Scientist: A lone phenylalanine stands among the many leucines of this largely helical site on a DUF4404 domain-containing protein from Pirellulaceae.

The target sequence is: MRTELEKTLDQLHLQLQDVSELDEDEREQLRETIAKIKSSLDESEVNSHSLATGLQTATQSFSDTHPKLTENLGRVADMLSQMGI

The starting minibinder, 94 residues long, is: SEQRRWIQELIGEAAERIRQYERVARLADMVASGRATPEAVRRLSEDEQALVAWLSILSPETRQELYNYARNIARPYREYRGLLLILDRKSASS

Predicted complex (target, then binder):
Amino acid sequence: MRTELEKTLDQLHLQLQDVSELDEDEREQLRETIAKIKSSLDESEVNSHSLATGLQTATQSFSDTHPKLTENLGRVADMLSQMGI
Amino acid sequence: SEQRRWIQELIGEAAERIRQYERVARLADMVASGRATPEAVRRLSEDEQALVAWLSILSPETRQELYNYARNIARPYREYRGLLLILDRKSASS
Repeated sequence: MRTELEKTLDQLHLQLQDVSELDEDEREQLRETIAKIKSSLDESEVNSHSLATGLQTATQSFSDTHPKLTENLGRVADMLSQMGI
Repeated sequence: SEQRRWIQELIGEAAERIRQYERVARLADMVASGRATPEAVRRLSEDEQALVAWLSILSPETRQELYNYARNIARPYREYRGLLLILDRKSASS
């Protein structure tokens, strides 16, 4: 799954082409850094599918057995969504 | 400038995401290692107490997987923030 971060990296890459303060060595280093970030994101996404399923099951079980804490778990659900789960 | 303000907003958003991933990893480790005692939990914020309670009902395998994911995803976000800081300094010097 592509993340919001990957969209921002693509937009940043386009804006880097317009920045005249960077020399070609700096541009190449930034391209390499972007490629490393994307590779790290792809590795993380491979591991996320089974995790998302397990967390959804646990969250439902928690809501059923601990209804008084459900309000506090709204913040957990928001965090899991931001993590791509 | 508008471009610099945009970069600074991205830095702040990245920092917030890094904090959340690191918090989840730290609390998952606290639970897994047996350090989430009632005394330790009372010192946490209300949000962190709720996270610990939720982490505590996960199977050990699922908790380990979440810990690994949070640690692994935090790394590209730190690299991204580092890149943004370089760009912000370049913008300030022009």

How are its variants judged?

Colleague: Every structure and effect comes from computational prediction, and none is measured. Each variant is compared with the parent sequence, the best design up to that point.

Scientist: Binder Y80, in helix 4, rests against target L9 and I37. Is binding preserved in the Y80I variant?

Colleague: No, it's predicted to be reduced. The modelled pose is too uncertain to say what isoleucine touches.

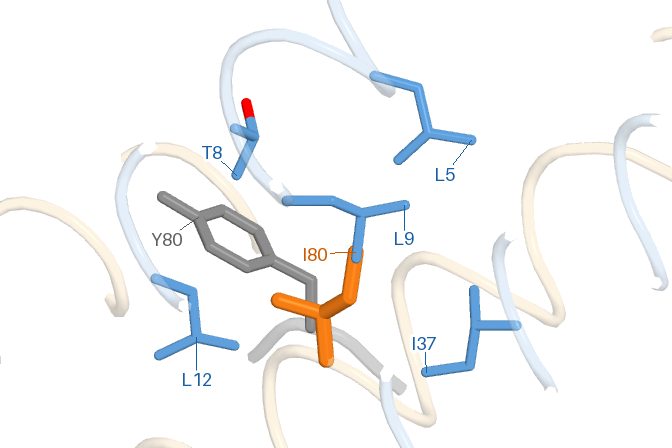
Y80I near target L9 and I37, with the old side chain gray, the new one orange and target residues blue. These views use one predicted model apiece and draw its polar contacts as dashes; the text goes by what most predictions agree on, which may be fewer bonds.

Scientist: Binder L66, also in helix 4, touches target L55. Is binding enhanced by L66F?

Colleague: No, predicted binding is essentially unaltered. Phenylalanine reaches target L51, L55, L80 and M83, so wider contact alone need not help.

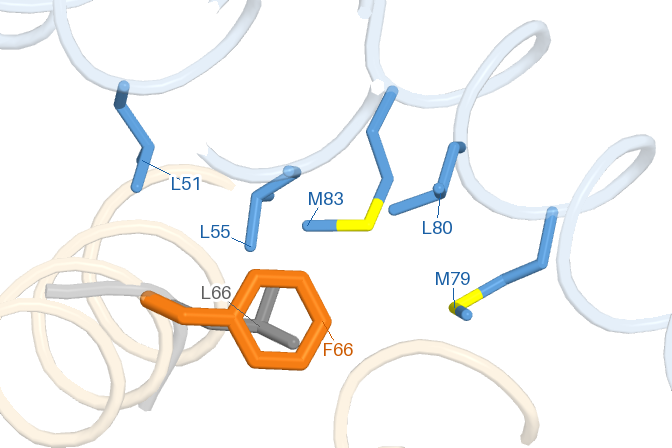
L66F beside target L51, L55, L80 and M83.

Scientist: Binder P76 lies against target I37 and S40. Does P76I leave binding unchanged?

Colleague: No, predicted binding goes up sharply, and the swap enters the parent sequence. Isoleucine meets target S40 and L41, while binder L84 gains target L12 and binder I86 gains target L30. Proline cannot donate a backbone hydrogen bond, so replacing it may let helix 4 settle better along the target.

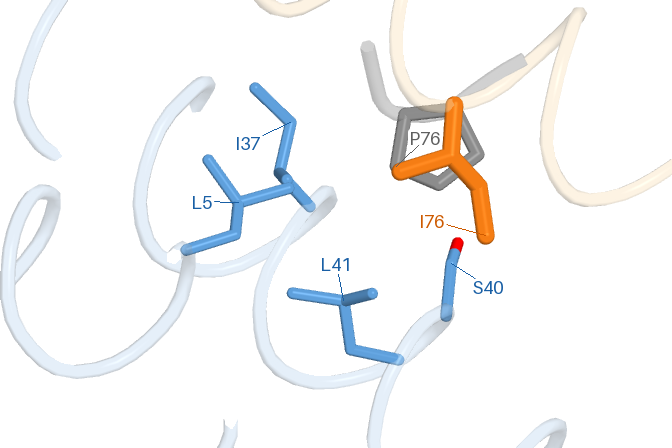
P76I beside target I37, S40 and L41.

Scientist: A turn earlier, binder N72 grazes target S44. Is binding preserved with N72L?

Colleague: No, it's expected to weaken. Leucine makes fuller contact with that serine, but a small polar partner may offer little to a hydrophobic side chain.

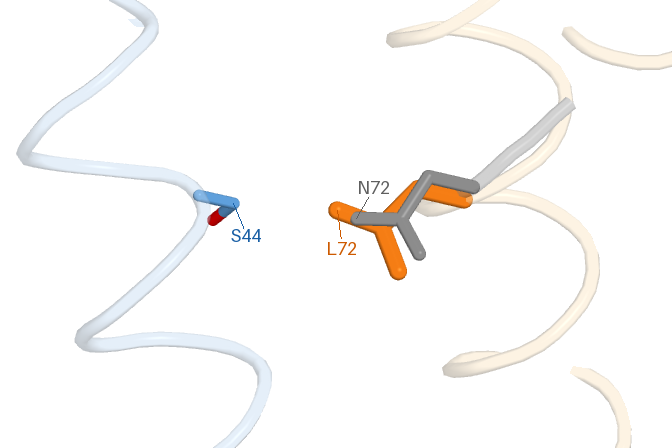
N72L beside target S44.

Scientist: In helix 3, binder D47 hydrogen-bonds to target N72 and forms a salt bridge with target R75. Does D47L enhance binding?

Colleague: No, it's essentially unaltered in the prediction. Leucine lies against target R75 and V76, and binder L51 picks up target M79. New packing may offset the lost polar bonds.

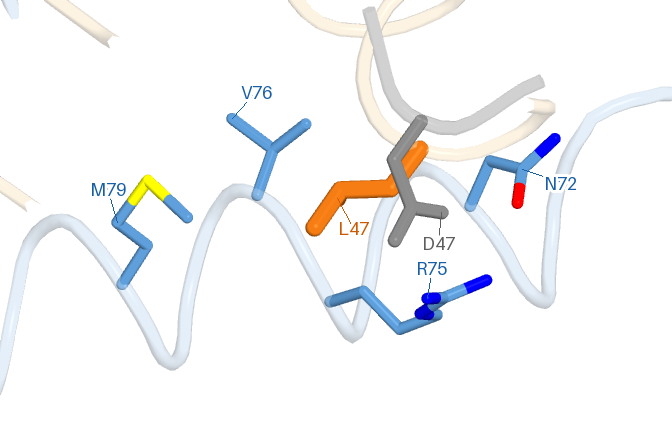
D47L beside target N72, R75 and V76.

Scientist: Binder L58 sits in a loop, touching target L55. Does L58W leave binding unchanged?

Colleague: No, computed binding drops steeply. Tryptophan touches target L55 and A58, while binder L66 shifts from target L55 to L51. The bulky ring may disturb its neighbor's fit.

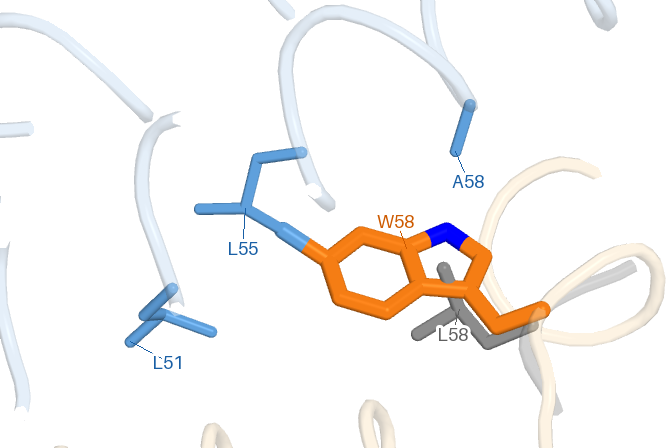
L58W beside target L51, L55 and A58.

Scientist: Binder S91, late in helix 4, has no lasting target contact. Is binding preserved in the S91M variant?

Colleague: Preserved and improved, the prediction says, so the parent sequence now carries P76I/S91M. Methionine reaches target V19 in a loop, and binder L87 gains target L16 and L30. The longer side chain probably extends the hydrophobic interface to the helix's end.

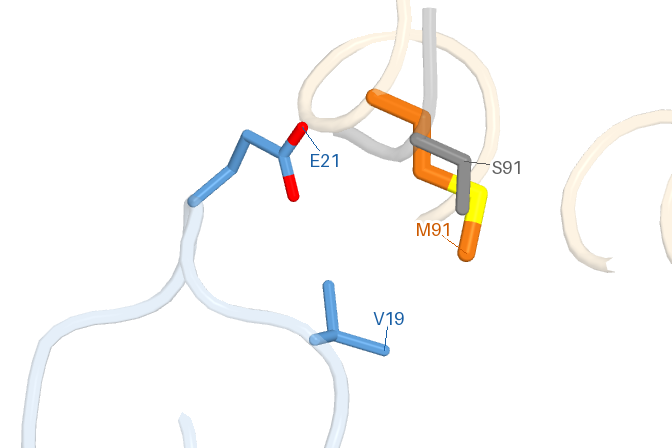
S91M beside target V19 and E21.

Scientist: Binder W54, in helix 3, touches target L55, L73, V76, M79 and that lone phenylalanine, F62, and hydrogen-bonds to target T59. Is binding enhanced by W54F?

Colleague: No, modelled binding stays about level. The hydrogen bond goes, but the smaller ring keeps target L55, F62 and V76 and also lies against A58, T59 and L80. Aromatic packing seems sufficient here.

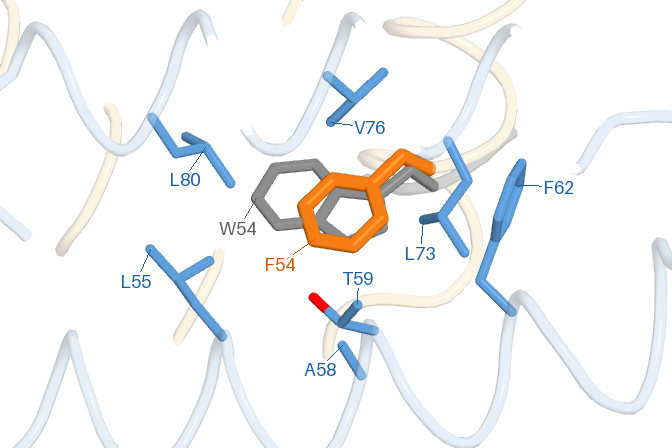
W54F among target L55, T59, F62 and V76.

Scientist: Binder Y77, in helix 4, leans on target L5. Does Y77V leave binding unchanged?

Colleague: No, predicted binding goes down. Valine finds no consistent partner, probably because it is too short to reach that leucine.

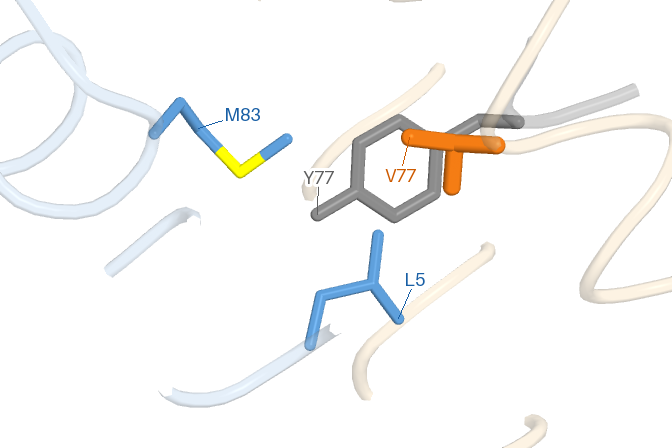
Y77V with target L5 and M83.

Scientist: Binder I73, in the same helix, only brushes target S44. Is binding preserved with I73M?

Colleague: Yes, it's predicted to be essentially preserved. Flexible methionine reaches target L41 without evident benefit.

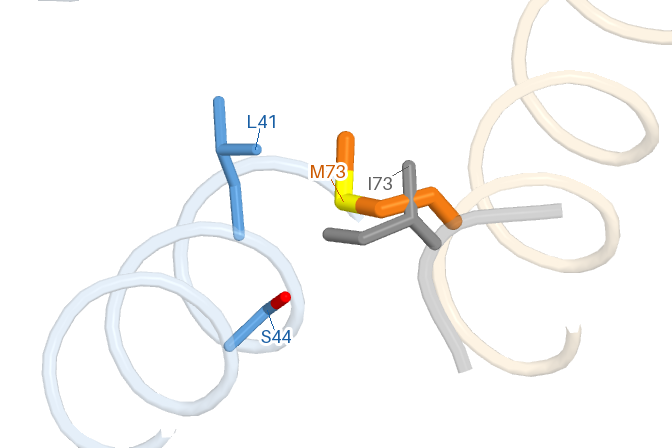
I73M beside target L41 and S44.

Scientist: In the present parent sequence, binder Y80 touches target L5, L9 and L12. Does Y80I enhance binding in this setting?

Colleague: No, predicted binding is greatly diminished. Isoleucine contacts target L9 and I37 but misses L5 and L12. Spanning those leucines probably takes a broad ring.

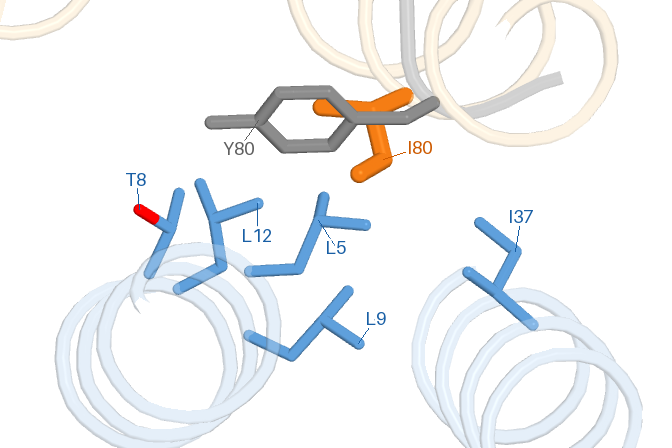
Y80I with target L5, L9, L12 and I37.

Scientist: Binder T62, early in helix 4, skims target L51 and L55. Does T62L leave binding unchanged?

Colleague: Yes, computed binding is about the same. Leucine settles against target L51, G54 and L55, and the contacts don't explain why that brings no gain.

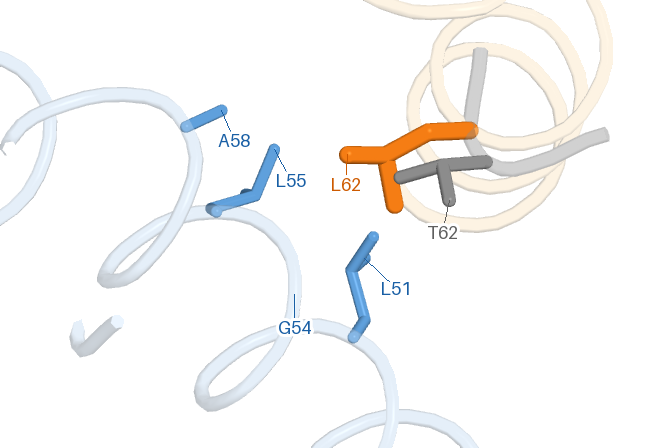
T62L beside target L51, G54 and L55.

Scientist: Farther along, binder L83 meets target T33 and I34. Is binding preserved in the L83V variant?

Colleague: Yes, it's expected to hold. Valine keeps both partners and adds target L30, so a smaller hydrophobic residue seems adequate.

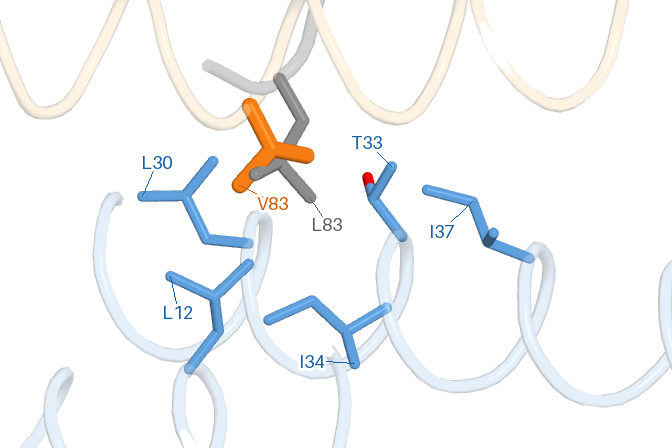
L83V beside target L30, T33 and I34.

Scientist: Binder I57, in helix 3, contacts target A58 and F62. Is binding enhanced by I57A?

Colleague: No, it's essentially unaltered as modelled. Alanine scarcely reaches target F62, which suggests that isoleucine's packing contributes little.

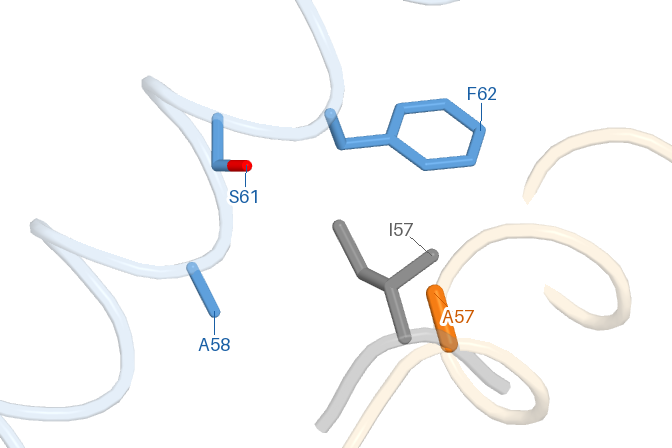
I57A beside target A58 and F62.

Scientist: Binder Y80 still lies across target L5, L9 and L12. Does Y80E leave binding unchanged?

Colleague: No, predicted binding falls sharply. Glutamate retains only target L5, and placing a charge among leucines is probably costly. Binder E13 also comes close to target E4, which may add repulsion.

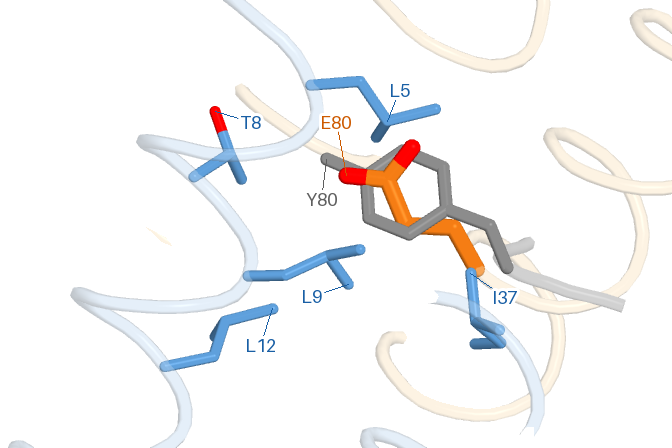
Y80E with target L5, L9 and L12.

Scientist: Binder I76 sits against target S40 and L41. Is binding preserved with I76F?

Colleague: No, it's predicted to be much reduced. Phenylalanine keeps both partners and adds target I37, so these contacts don't explain the loss. The ring may be too bulky for the helices to sit well together.

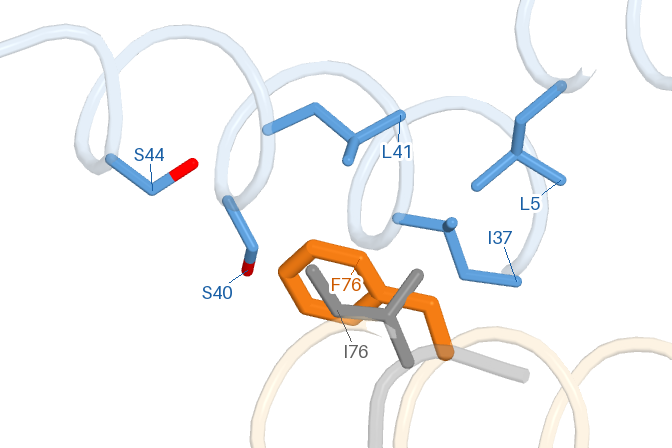
I76F beside target I37, S40 and L41.

Scientist: Its neighbor, binder R75, lightly touches target S40. Does R75L enhance binding?

Colleague: No, computed binding hardly moves. Leucine makes no persistent target contact, as might be expected at the edge of the interface.

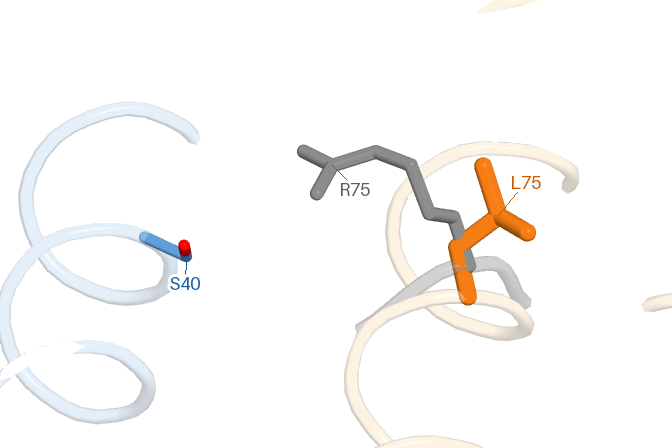
Binder swap R75L with target S40.

Scientist: In helix 1, binder W6 covers target Q11, L12 and Q15. Does W6R leave binding unchanged?

Colleague: No, predicted binding goes down a long way. Arginine holds none of those contacts, and binder Q3 loses its hydrogen bond to target Q15. A flexible, charged chain probably cannot replace tryptophan's flat surface.

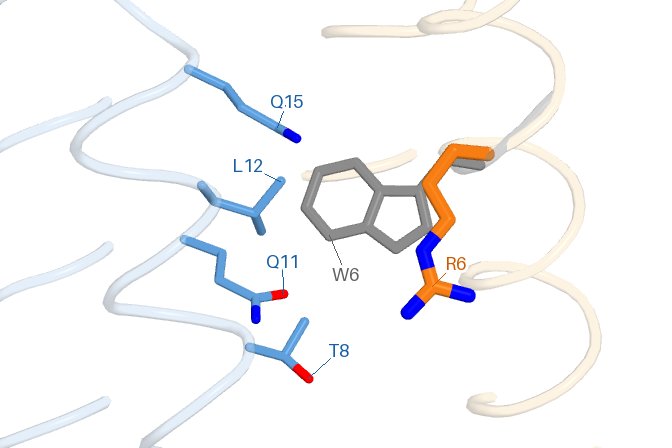
W6R with target Q11, L12 and Q15.

Scientist: Which design ranks highest overall?

Colleague: The P76I/S91M variant, which is predicted to bind far better than the starting design.

Its sequence is: SEQRRWIQELIGEAAERIRQYERVARLADMVASGRATPEAVRRLSEDEQALVAWLSILSPETRQELYNYARNIARIYREYRGLLLILDRKMASS

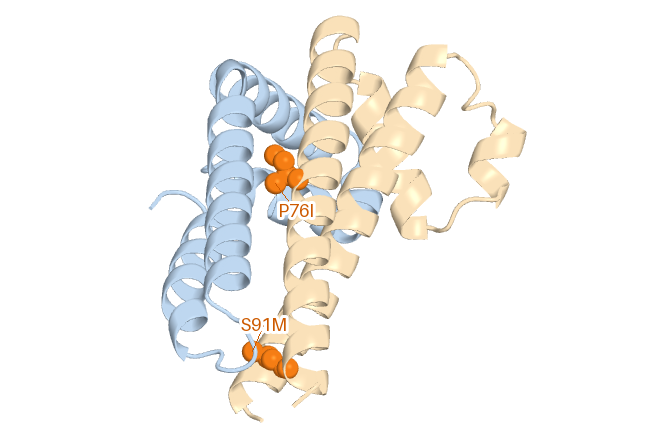
The whole final complex, with the target pale blue, the binder pale orange and the P76I/S91M side chains as orange spheres.

Scientist: What does this target want from a binder?

Colleague: The predictions favor a long hydrophobic face on binder helix 4. That means isoleucine at 76 against target S40 and L41, tyrosine at 77 against target L5, tyrosine at 80 across target L5, L9 and L12, and methionine at 91 reaching target V19. They also favor tryptophan at binder position 6, lying over target Q11, L12 and Q15. Against target F62, either tryptophan or phenylalanine serves at binder position 54, and binder positions 47, 57, 62, 66, 73, 75 and 83 tolerate their swaps without gain.

On the binder, the predictions disfavor proline or phenylalanine at 76, tryptophan at 58, leucine at 72, and trading the rings at 6, 77 and 80 for smaller or charged side chains. A side chain's fit to its spot appears to matter more than how many target residues it touches.